# Editing a nanobody against Immunity protein 40

The target, bacterial Immunity protein 40: MQALELAKYDKILILGGDILSERNGSLIYAYQLWGDEFQYLNWYCDKLKNENNENYLKRSLNVAKEAIINAKIISEQLNKKCLIVFITD

The starting nanobody, numbered sequentially along its chain: QVKLQESGGGLVQPGESLTLSCAVSVRISDLNVVGWYRQAPGKQREMVASITSQGIGFYLDSVKGRFTVSRDNTKNTVKLQMNSLKPEDTAIYYCNAATVIDDEVEHYWGQGTQVTVSS

A model of the two together, with the target as the first chain:
């Protein structure tokens, strides 16, 4: 969450992100370990046709926040590691 | 304050079914994950079945295919359908809700309801 606050303050655009987990010391996509039904947690946020840069920035941060919150809760309940990789511009 | 109240526990024979229900005092759509944990005598509490706000259910391996978690946003309830019950399913079952507050996962718990499957 602190990284999202810094991105908002510095106007850093978040294009998407990957939710990762760990198996035997190696990073893999979380859905490969948690279940394919969680593939939606990996997200992307493309600009809409008539969206200005300010609105796109706000929407990109909100989309990222929702994905991170859900990934954090799910990983805790499954007792699995959770790492988040942001894709920025 | 989130309050959770379980119902539907009881004594059953192996192979029988039970439905647990949990009434939630807040809009269930405001909670990120809701579900069920259980604790058997001498064991640690374990997640049994949970359902996300997107409707994705996930389960303890030993109950997959036998148990189904569901949510009813209209009635503000979470249900656990337990089929083909076995003596090893005997436990106190707790309703649970989870959300994130200030970058930490917060859990809310019911009082628990006893499920006993006779051997």
């Amino acid at each position: 969450m602190q990284a999202l606050e810094l991105a908002k303050y510095d106007k850093i655009l978040i294009l998407g992100g990957d939710i990762l987990s760990e198996r035997n010391g190696s990073l893999i996509y979380a859905y490969q370990l948690w279940g394919d039904e969680f593939q939606y947690l990996n997200w992307y946020c493309d600009k809409l046709k008539n969206e200005n840069n300010e609105n796109y920035l706000k929407r990109s941060l909100n989309v990222a926040k929702e994905a991170i919150i859900n990934a954090k809760i799910i990983s805790e309940q499954l007792n699995k590691k959770c790492l988040i990789v942001f894709i920025t511009d | 304050q989130v309050k959770l109240q379980e119902s539907g526990g009881g004594l059953v024979q192996p192979g029988e079914s039970l439905t647990l229900s949990c009434a939630v005092s807040v809009r269930i759509s405001d909670l990120n994950v809701v579900g069920w944990y259980r604790q058997a005598p001498g064991k640690q509490r374990e997640m049994v079945a949970s359902i996300t706000s997107q409707g994705i259910g996930f389960y303890l391996d030993s109950v997959k295919g036998r148990f189904t978690v569901s949510r009813d946003n209209t009635k503000n309830t979470v249900k656990l359908q337990m089929n083909s019950l076995k003596p090893e399913d005997t436990a106190i079952y707790y309703c649970n809700a989870a959300t994130v507050i200030d970058d930490e996962v917060e859990h809310y718990w019911g009082q628990g309801t006893q499920v006993t499957v006779s051997s």

The site is mostly helical. The target's Ile69 and Ile73 form a hydrophobic patch under CDR1 and CDR3, while CDR2 lies across its Glu37, Phe38, Tyr40, Ile74, Gln77 and Leu78. All structures and outcomes here are computed, not measured. Each trial edits the parent sequence, the best binder so far, and is compared with it.

## Trial 1

Asparagine in place of both Thr52 and Ile56, with aspartate in place of His107, is predicted to impair binding. No reliable pose emerges. His107 hydrogen-bonds to target Glu76, which might repel an aspartate, but the CDR2 edits also remove side chains lying against target Ile74 and Phe38.

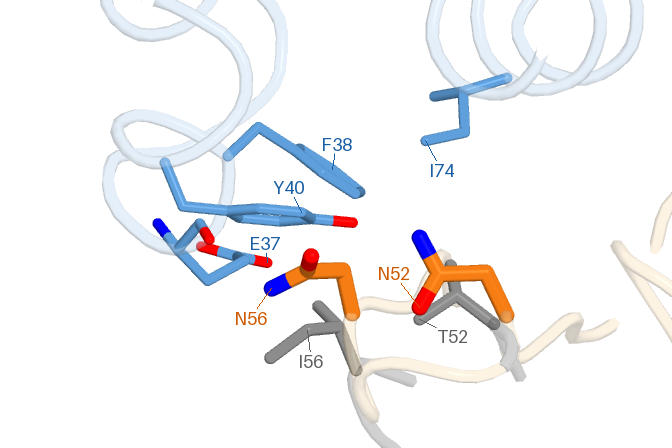
Asn52 and Asn56 overlaid on the parent pose near target Phe38, Tyr40 and Ile74, with old side chains gray, new ones orange and target residues blue. Only one of the repeated predictions is pictured each time, with dashes for its possible hydrogen bonds; the description keeps to bonds found in a majority of the models.

## Trial 2

Isoleucine in place of Val33, asparagine in place of Phe58 and Thr99, and lysine in place of Val105 are far inferior by the score. The complex cannot be modelled confidently. Phe58 and Val105 cover hydrophobic target surface, which polar replacements may suit poorly.

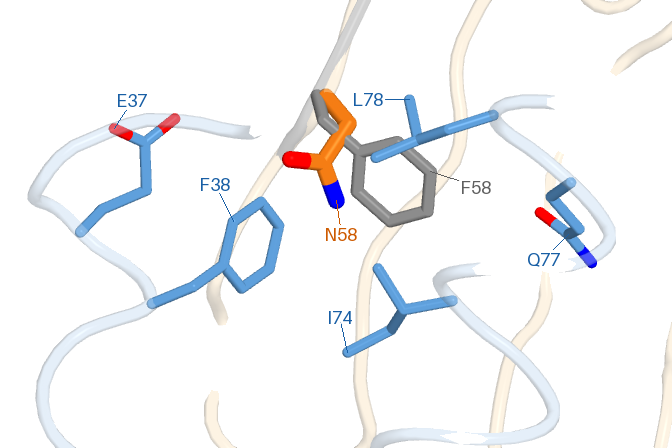
Asn58 overlaid on the parent pose near target Phe38, Ile74, Gln77 and Leu78.

## Trial 3

Tyrosine in place of Phe58 is predicted to improve binding. The CDR2 ring still rests on target Phe38 and Ile74, giving up Leu78, and now hydrogen-bonds to target Gln77, as does the binder's Tyr37. The hydroxyl probably adds a polar anchor while preserving most of the packing. This becomes the parent sequence.

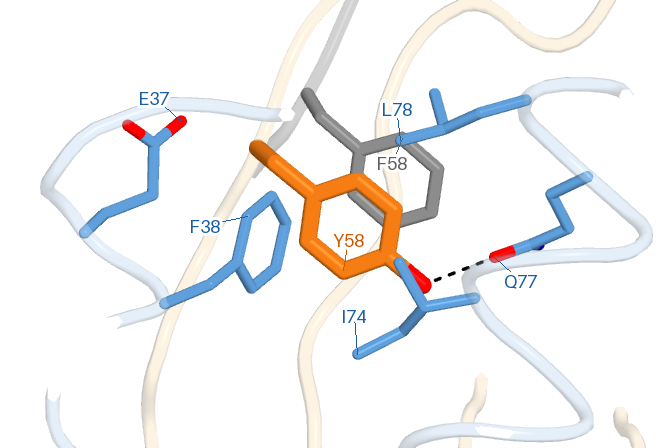
Tyr58 with target Phe38, Ile74, Gln77 and Leu78.

## Trial 4

With glutamate in place of Thr52, tryptophan in place of Gln54 and alanine in place of Val105, the predicted effect is strongly negative. The pose is uncertain. The edits replace side chains that meet target Tyr40 and shrink one covering target Ile73.

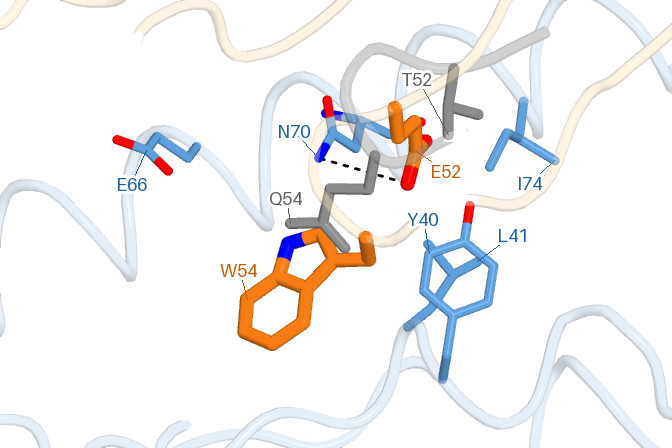
Glu52 and Trp54 near target Tyr40, Glu66 and Asn70.

## Trial 5

Methionine in place of Ile56, valine in place of Thr99, tyrosine in place of Asp103 and isoleucine in place of Val105 are expected to hurt badly. No dependable pose explains why, though the larger CDR3 side chains may fit poorly near target Met1 and Ile73.

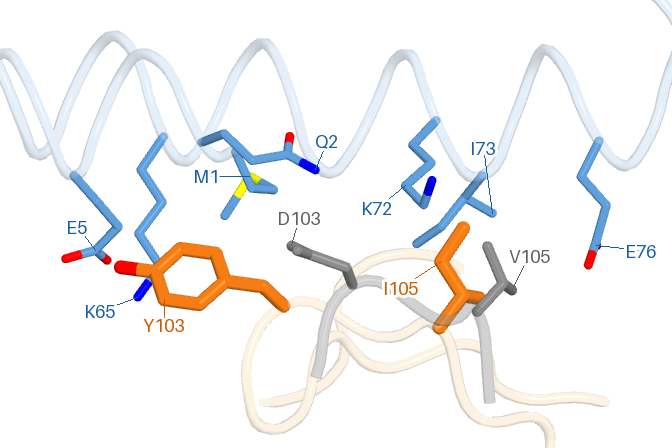
Tyr103 and Ile105 overlaid on the parent pose near target Met1, Lys72, Ile73 and Glu76.

## Trial 6

Arginine in place of Tyr58, alanine in place of Val100 and threonine in place of Asp103 are predicted to impair binding severely. The placement is unreliable, perhaps because the binder loses both its ring on target Phe38 and bulk over target Ile69 and Ile73.

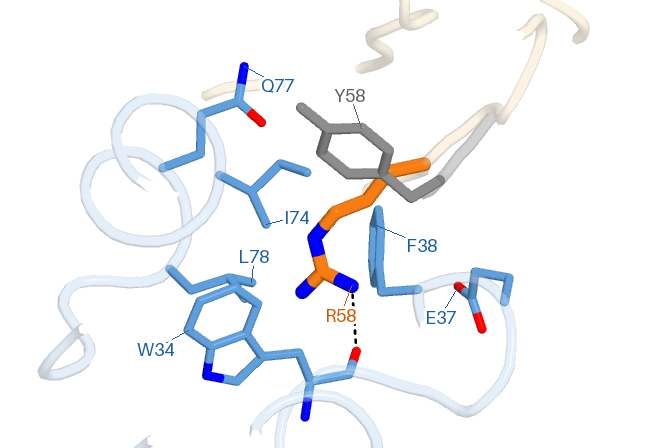
Arg58 near target Glu37, Phe38 and Gln77.

## Trial 7

The variant with asparagine in place of Ser53, leucine in place of Ala98 and glutamine in place of Asp103 is much inferior by the score. It has no convincing pose. Ser53 hydrogen-bonds to target Glu66, and Ala98 already touches target Ile73, so leucine may lack room.

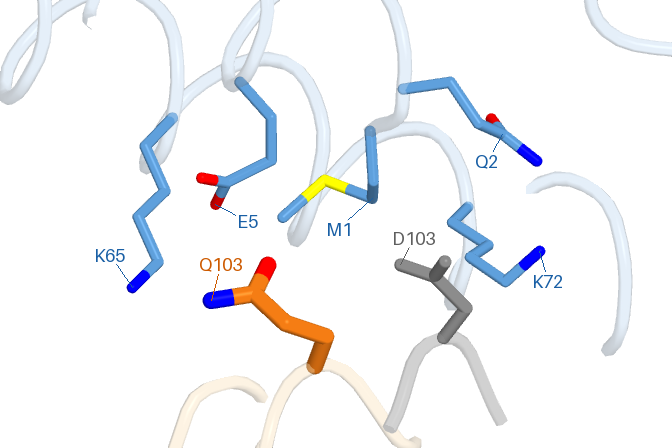
Gln103 overlaid on the parent pose near target Met1 and Lys72.

## Trial 8

Alanine in place of Gly57 leaves the score essentially unchanged. Either residue only grazes target Glu37, so the methyl group seems tolerated at this edge of CDR2. The parent sequence keeps glycine.

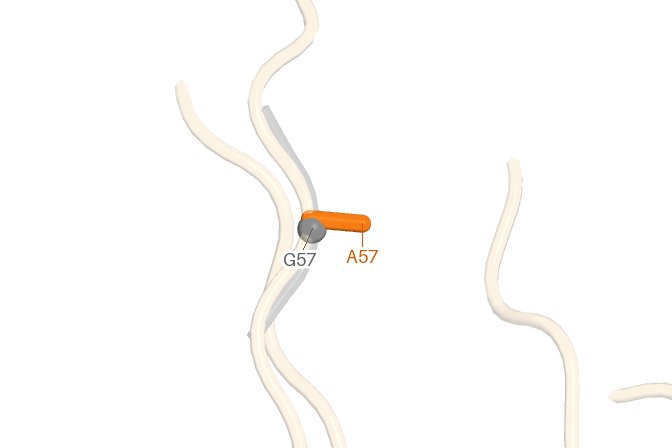
Ala57, with no target residue close enough to draw.

## Trial 9

Serine in place of Ile56, alanine in place of Gly57, arginine in place of Tyr58 and isoleucine in place of Val100 have a strongly negative predicted effect. The binder shifts: Ile100 reaches target Leu4, Lys65 and Ile68, and Arg58 moves to target Tyr40. The binder's Asn32 and Val33 leave target Ile73, a loss the new contacts apparently cannot repay.

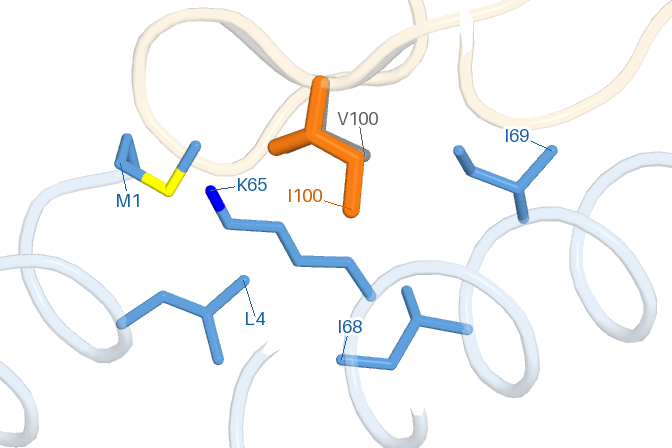
Ile100 near target Leu4, Lys65, Ile68 and Ile69, with the old binder overlaid on the new pose.

## Trial 10

Lysine in place of Tyr58 is expected to hurt. It forms a salt bridge with target Glu37, hydrogen-bonds to the backbone of target Trp34 and touches Phe38 and Leu78. However, contact with target Ile74 goes, as do the hydrogen bonds from binder positions 58 and 37 to target Gln77. A flexible, charged chain seems a poor exchange for tyrosine here.

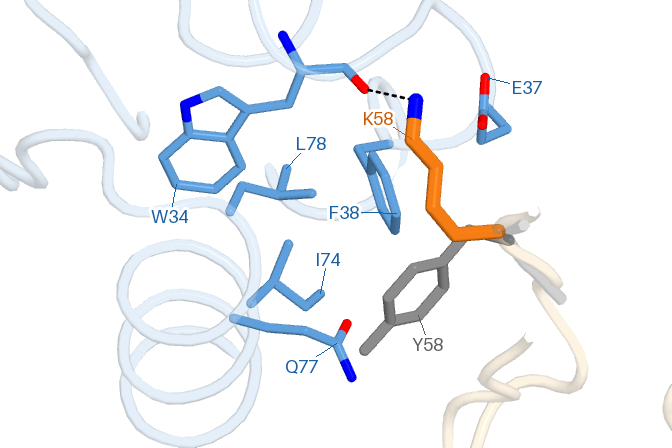
Lys58 with target Trp34, Glu37, Phe38 and Leu78.

## Trial 11

Proline in place of Ile56, leucine in place of Gly57, glycine in place of Thr99 and asparagine in place of Val100 are far inferior by the score. The pose is unresolved. Proline and glycine could disturb the loops, and asparagine brings a polar group to target Ile69 and Ile73.

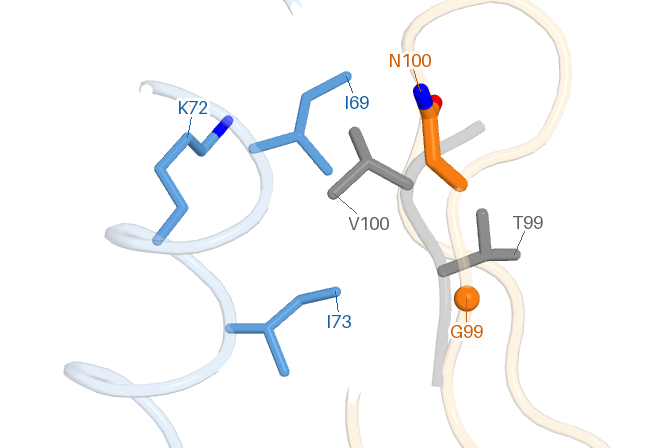
Asn100 and Gly99 near target Ile69, Lys72 and Ile73.

## Trial 12

Tryptophan in place of Thr52, Gln54 and Thr99, with threonine in place of Asp103, is predicted to impair binding greatly. No trustworthy complex results. The large rings may crowd the surface around target Tyr40, where Thr52 makes a hydrogen bond.

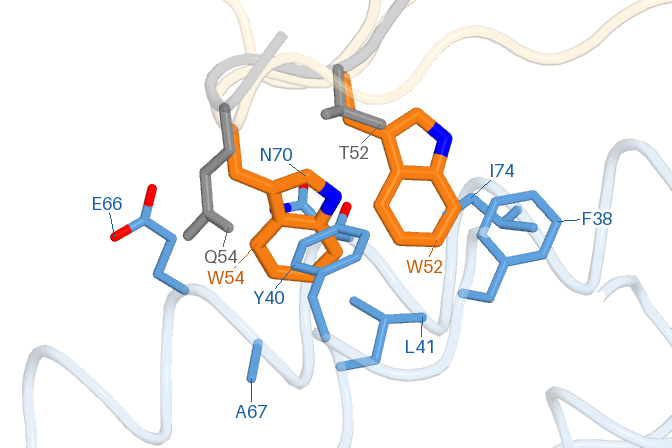
Trp52 and Trp54 overlaid on the parent pose near target Tyr40, Glu66 and Asn70.

## Trial 13

For arginine in place of Ser53, alanine in place of Gly57 and glutamate in place of Thr99, the predicted effect is positive. A salt bridge replaces serine's hydrogen bond to target Glu66, and the binder's Gln54 moves from target Tyr40 to Glu66 and Asn70. Ala57 and Glu99 make little contact, so the charge pairing is a plausible cause, though it is not tested alone. All three edits are carried forward.

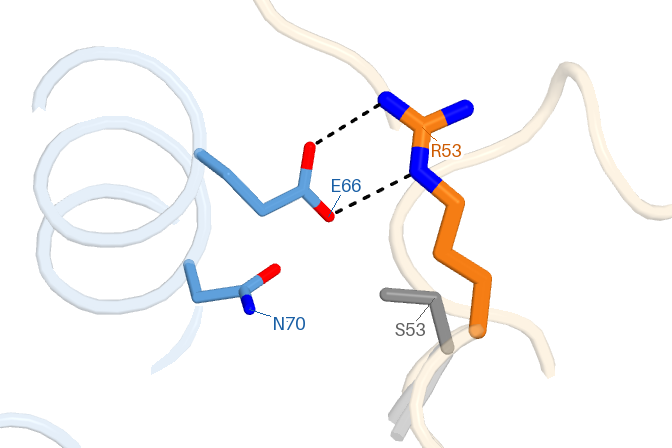
Arg53 with target Glu66 and Asn70.

## Trial 14

Isoleucine in place of Thr52 and Arg53, phenylalanine in place of Tyr58 and threonine in place of Glu99 are expected to hurt substantially. Ile52 gains packing against target Tyr40 and Ile74, but the salt bridge to target Glu66 and the hydroxyl's bond to target Gln77 disappear. Added hydrophobic contact seems not to compensate.

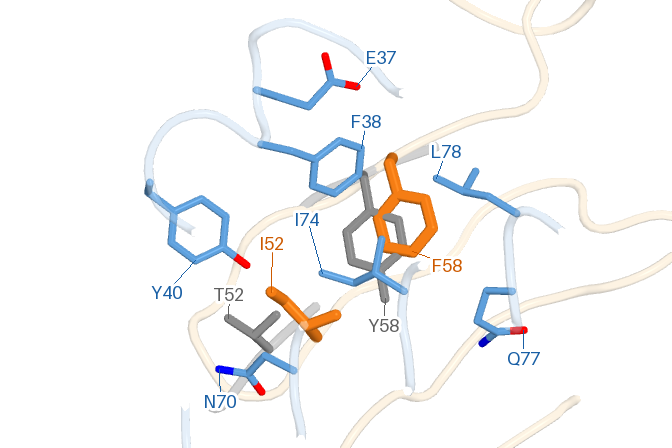
Phe58 and Ile52 near target Phe38, Tyr40, Ile74 and Gln77.

## Trial 15

Histidine in place of Asn32, asparagine in place of Thr52 and Ile56, and arginine in place of Tyr59 are superior by the score. His32 stays on target Ile69 and Ile73, Asn52 meets target Asn70, and Asn56 remains against target Tyr40. Where Tyr59 made no lasting contact, Arg59 forms a salt bridge and a backbone hydrogen bond with target Glu37, which may drive the gain.

The binder's Asn96 now hydrogen-bonds to target Gln77, while its Ser50 and Tyr58 no longer do. Both asparagines also appeared in trial 1, so they are tolerated at least in this setting. All four edits enter the parent sequence.

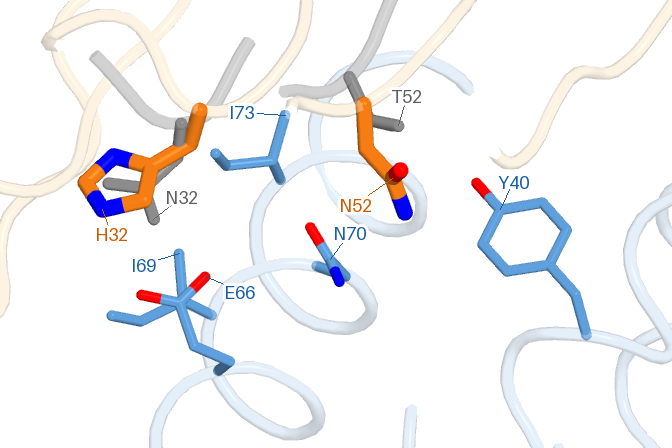
His32 and Asn52 near target Ile69, Asn70 and Ile73.

## Trial 16

Arginine in place of Val33, lysine in place of Arg53 and histidine in place of Tyr58 have a large negative predicted effect. The pose is doubtful. Lysine keeps the charge facing target Glu66, but Arg33 puts a bulky cation where valine touches target Ile73, and histidine offers target Phe38 a smaller ring.

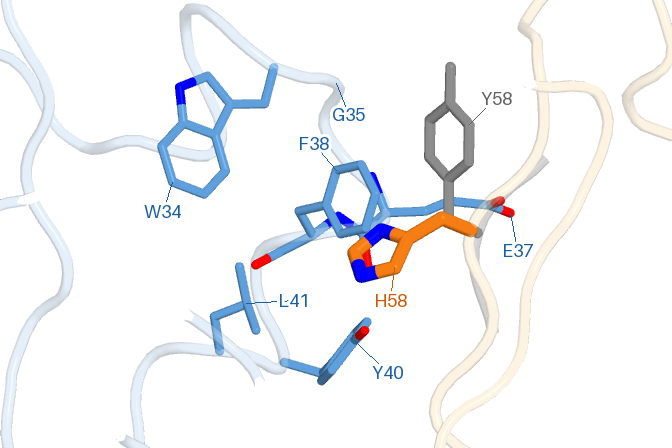
His58 overlaid on the parent pose near target Glu37, Phe38 and Tyr40.

## Trial 17

Leucine in place of Ile28 is predicted to impair binding sharply. Neither residue makes sustained contact with the target, so the contacts do not explain this. An effect on the shape of CDR1 is possible.

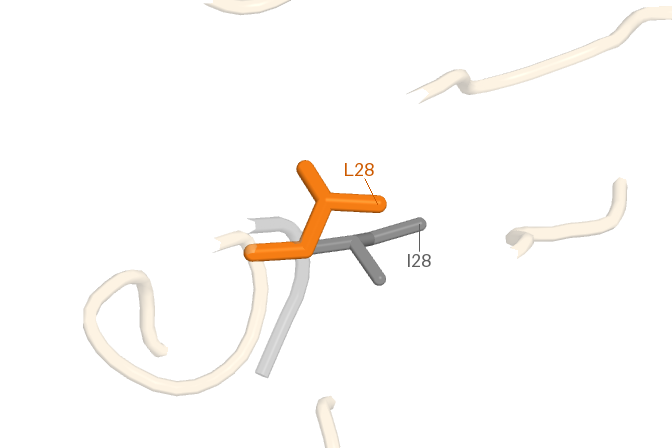
Leu28, with no target residue close enough to draw.

## Trial 18

Lysine in place of Tyr58, isoleucine in place of Ala98 and tyrosine in place of Asp103 are expected to hurt considerably. No credible pose is found. Lys58 was already unfavorable alone, and the other edits add bulk near target Ile73 and Met1.

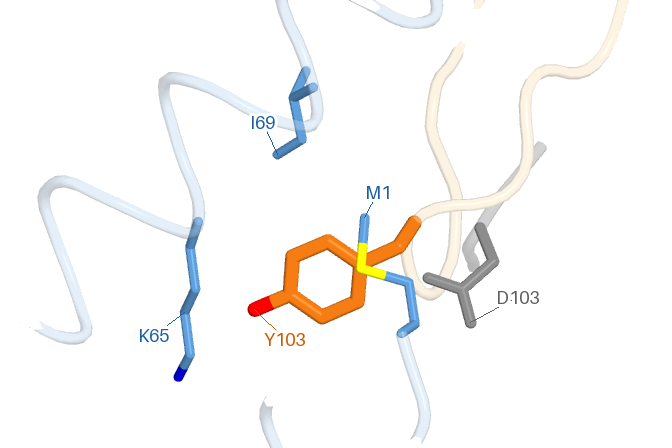
Tyr103 near target Met1, Lys65 and Ile69.

## The best design

The design from trial 15 is best, far superior to the start by the score, with a moderately confident predicted interface: QVKLQESGGGLVQPGESLTLSCAVSVRISDLHVVGWYRQAPGKQREMVASINRQGNAYRLDSVKGRFTVSRDNTKNTVKLQMNSLKPEDTAIYYCNAAEVIDDEVEHYWGQGTQVTVSS

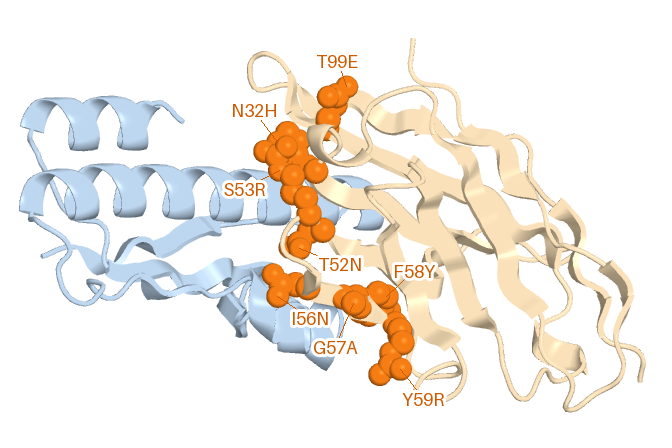
The whole complex, with the target pale blue, the binder pale orange and side chains that differ from the start as orange spheres.

## What this target wants

The predictions favor a compact hydrophobic core with charge pairing around it. The binder's Val33, Ala98, Val100 and Val105, together with His32, cover the patch around target Ile73. Arginines at binder positions 53 and 59 pair with target Glu66 and Glu37, although each arrived with other edits. Tyrosine at binder position 58, against target Phe38, is the only improvement shown by a single edit. Polar side chains supply the hydrogen bonds: the binder's Gln54, Asn96 and His107 reach target Asn70, Gln77 and Glu76 respectively.

The predictions disfavor lysine at binder position 58 and leucine at 28. More tentatively, since the edits came in groups, they argue against enlarging Ala98, replacing the interface valines or Asp103, and putting tryptophan at positions 52 and 54.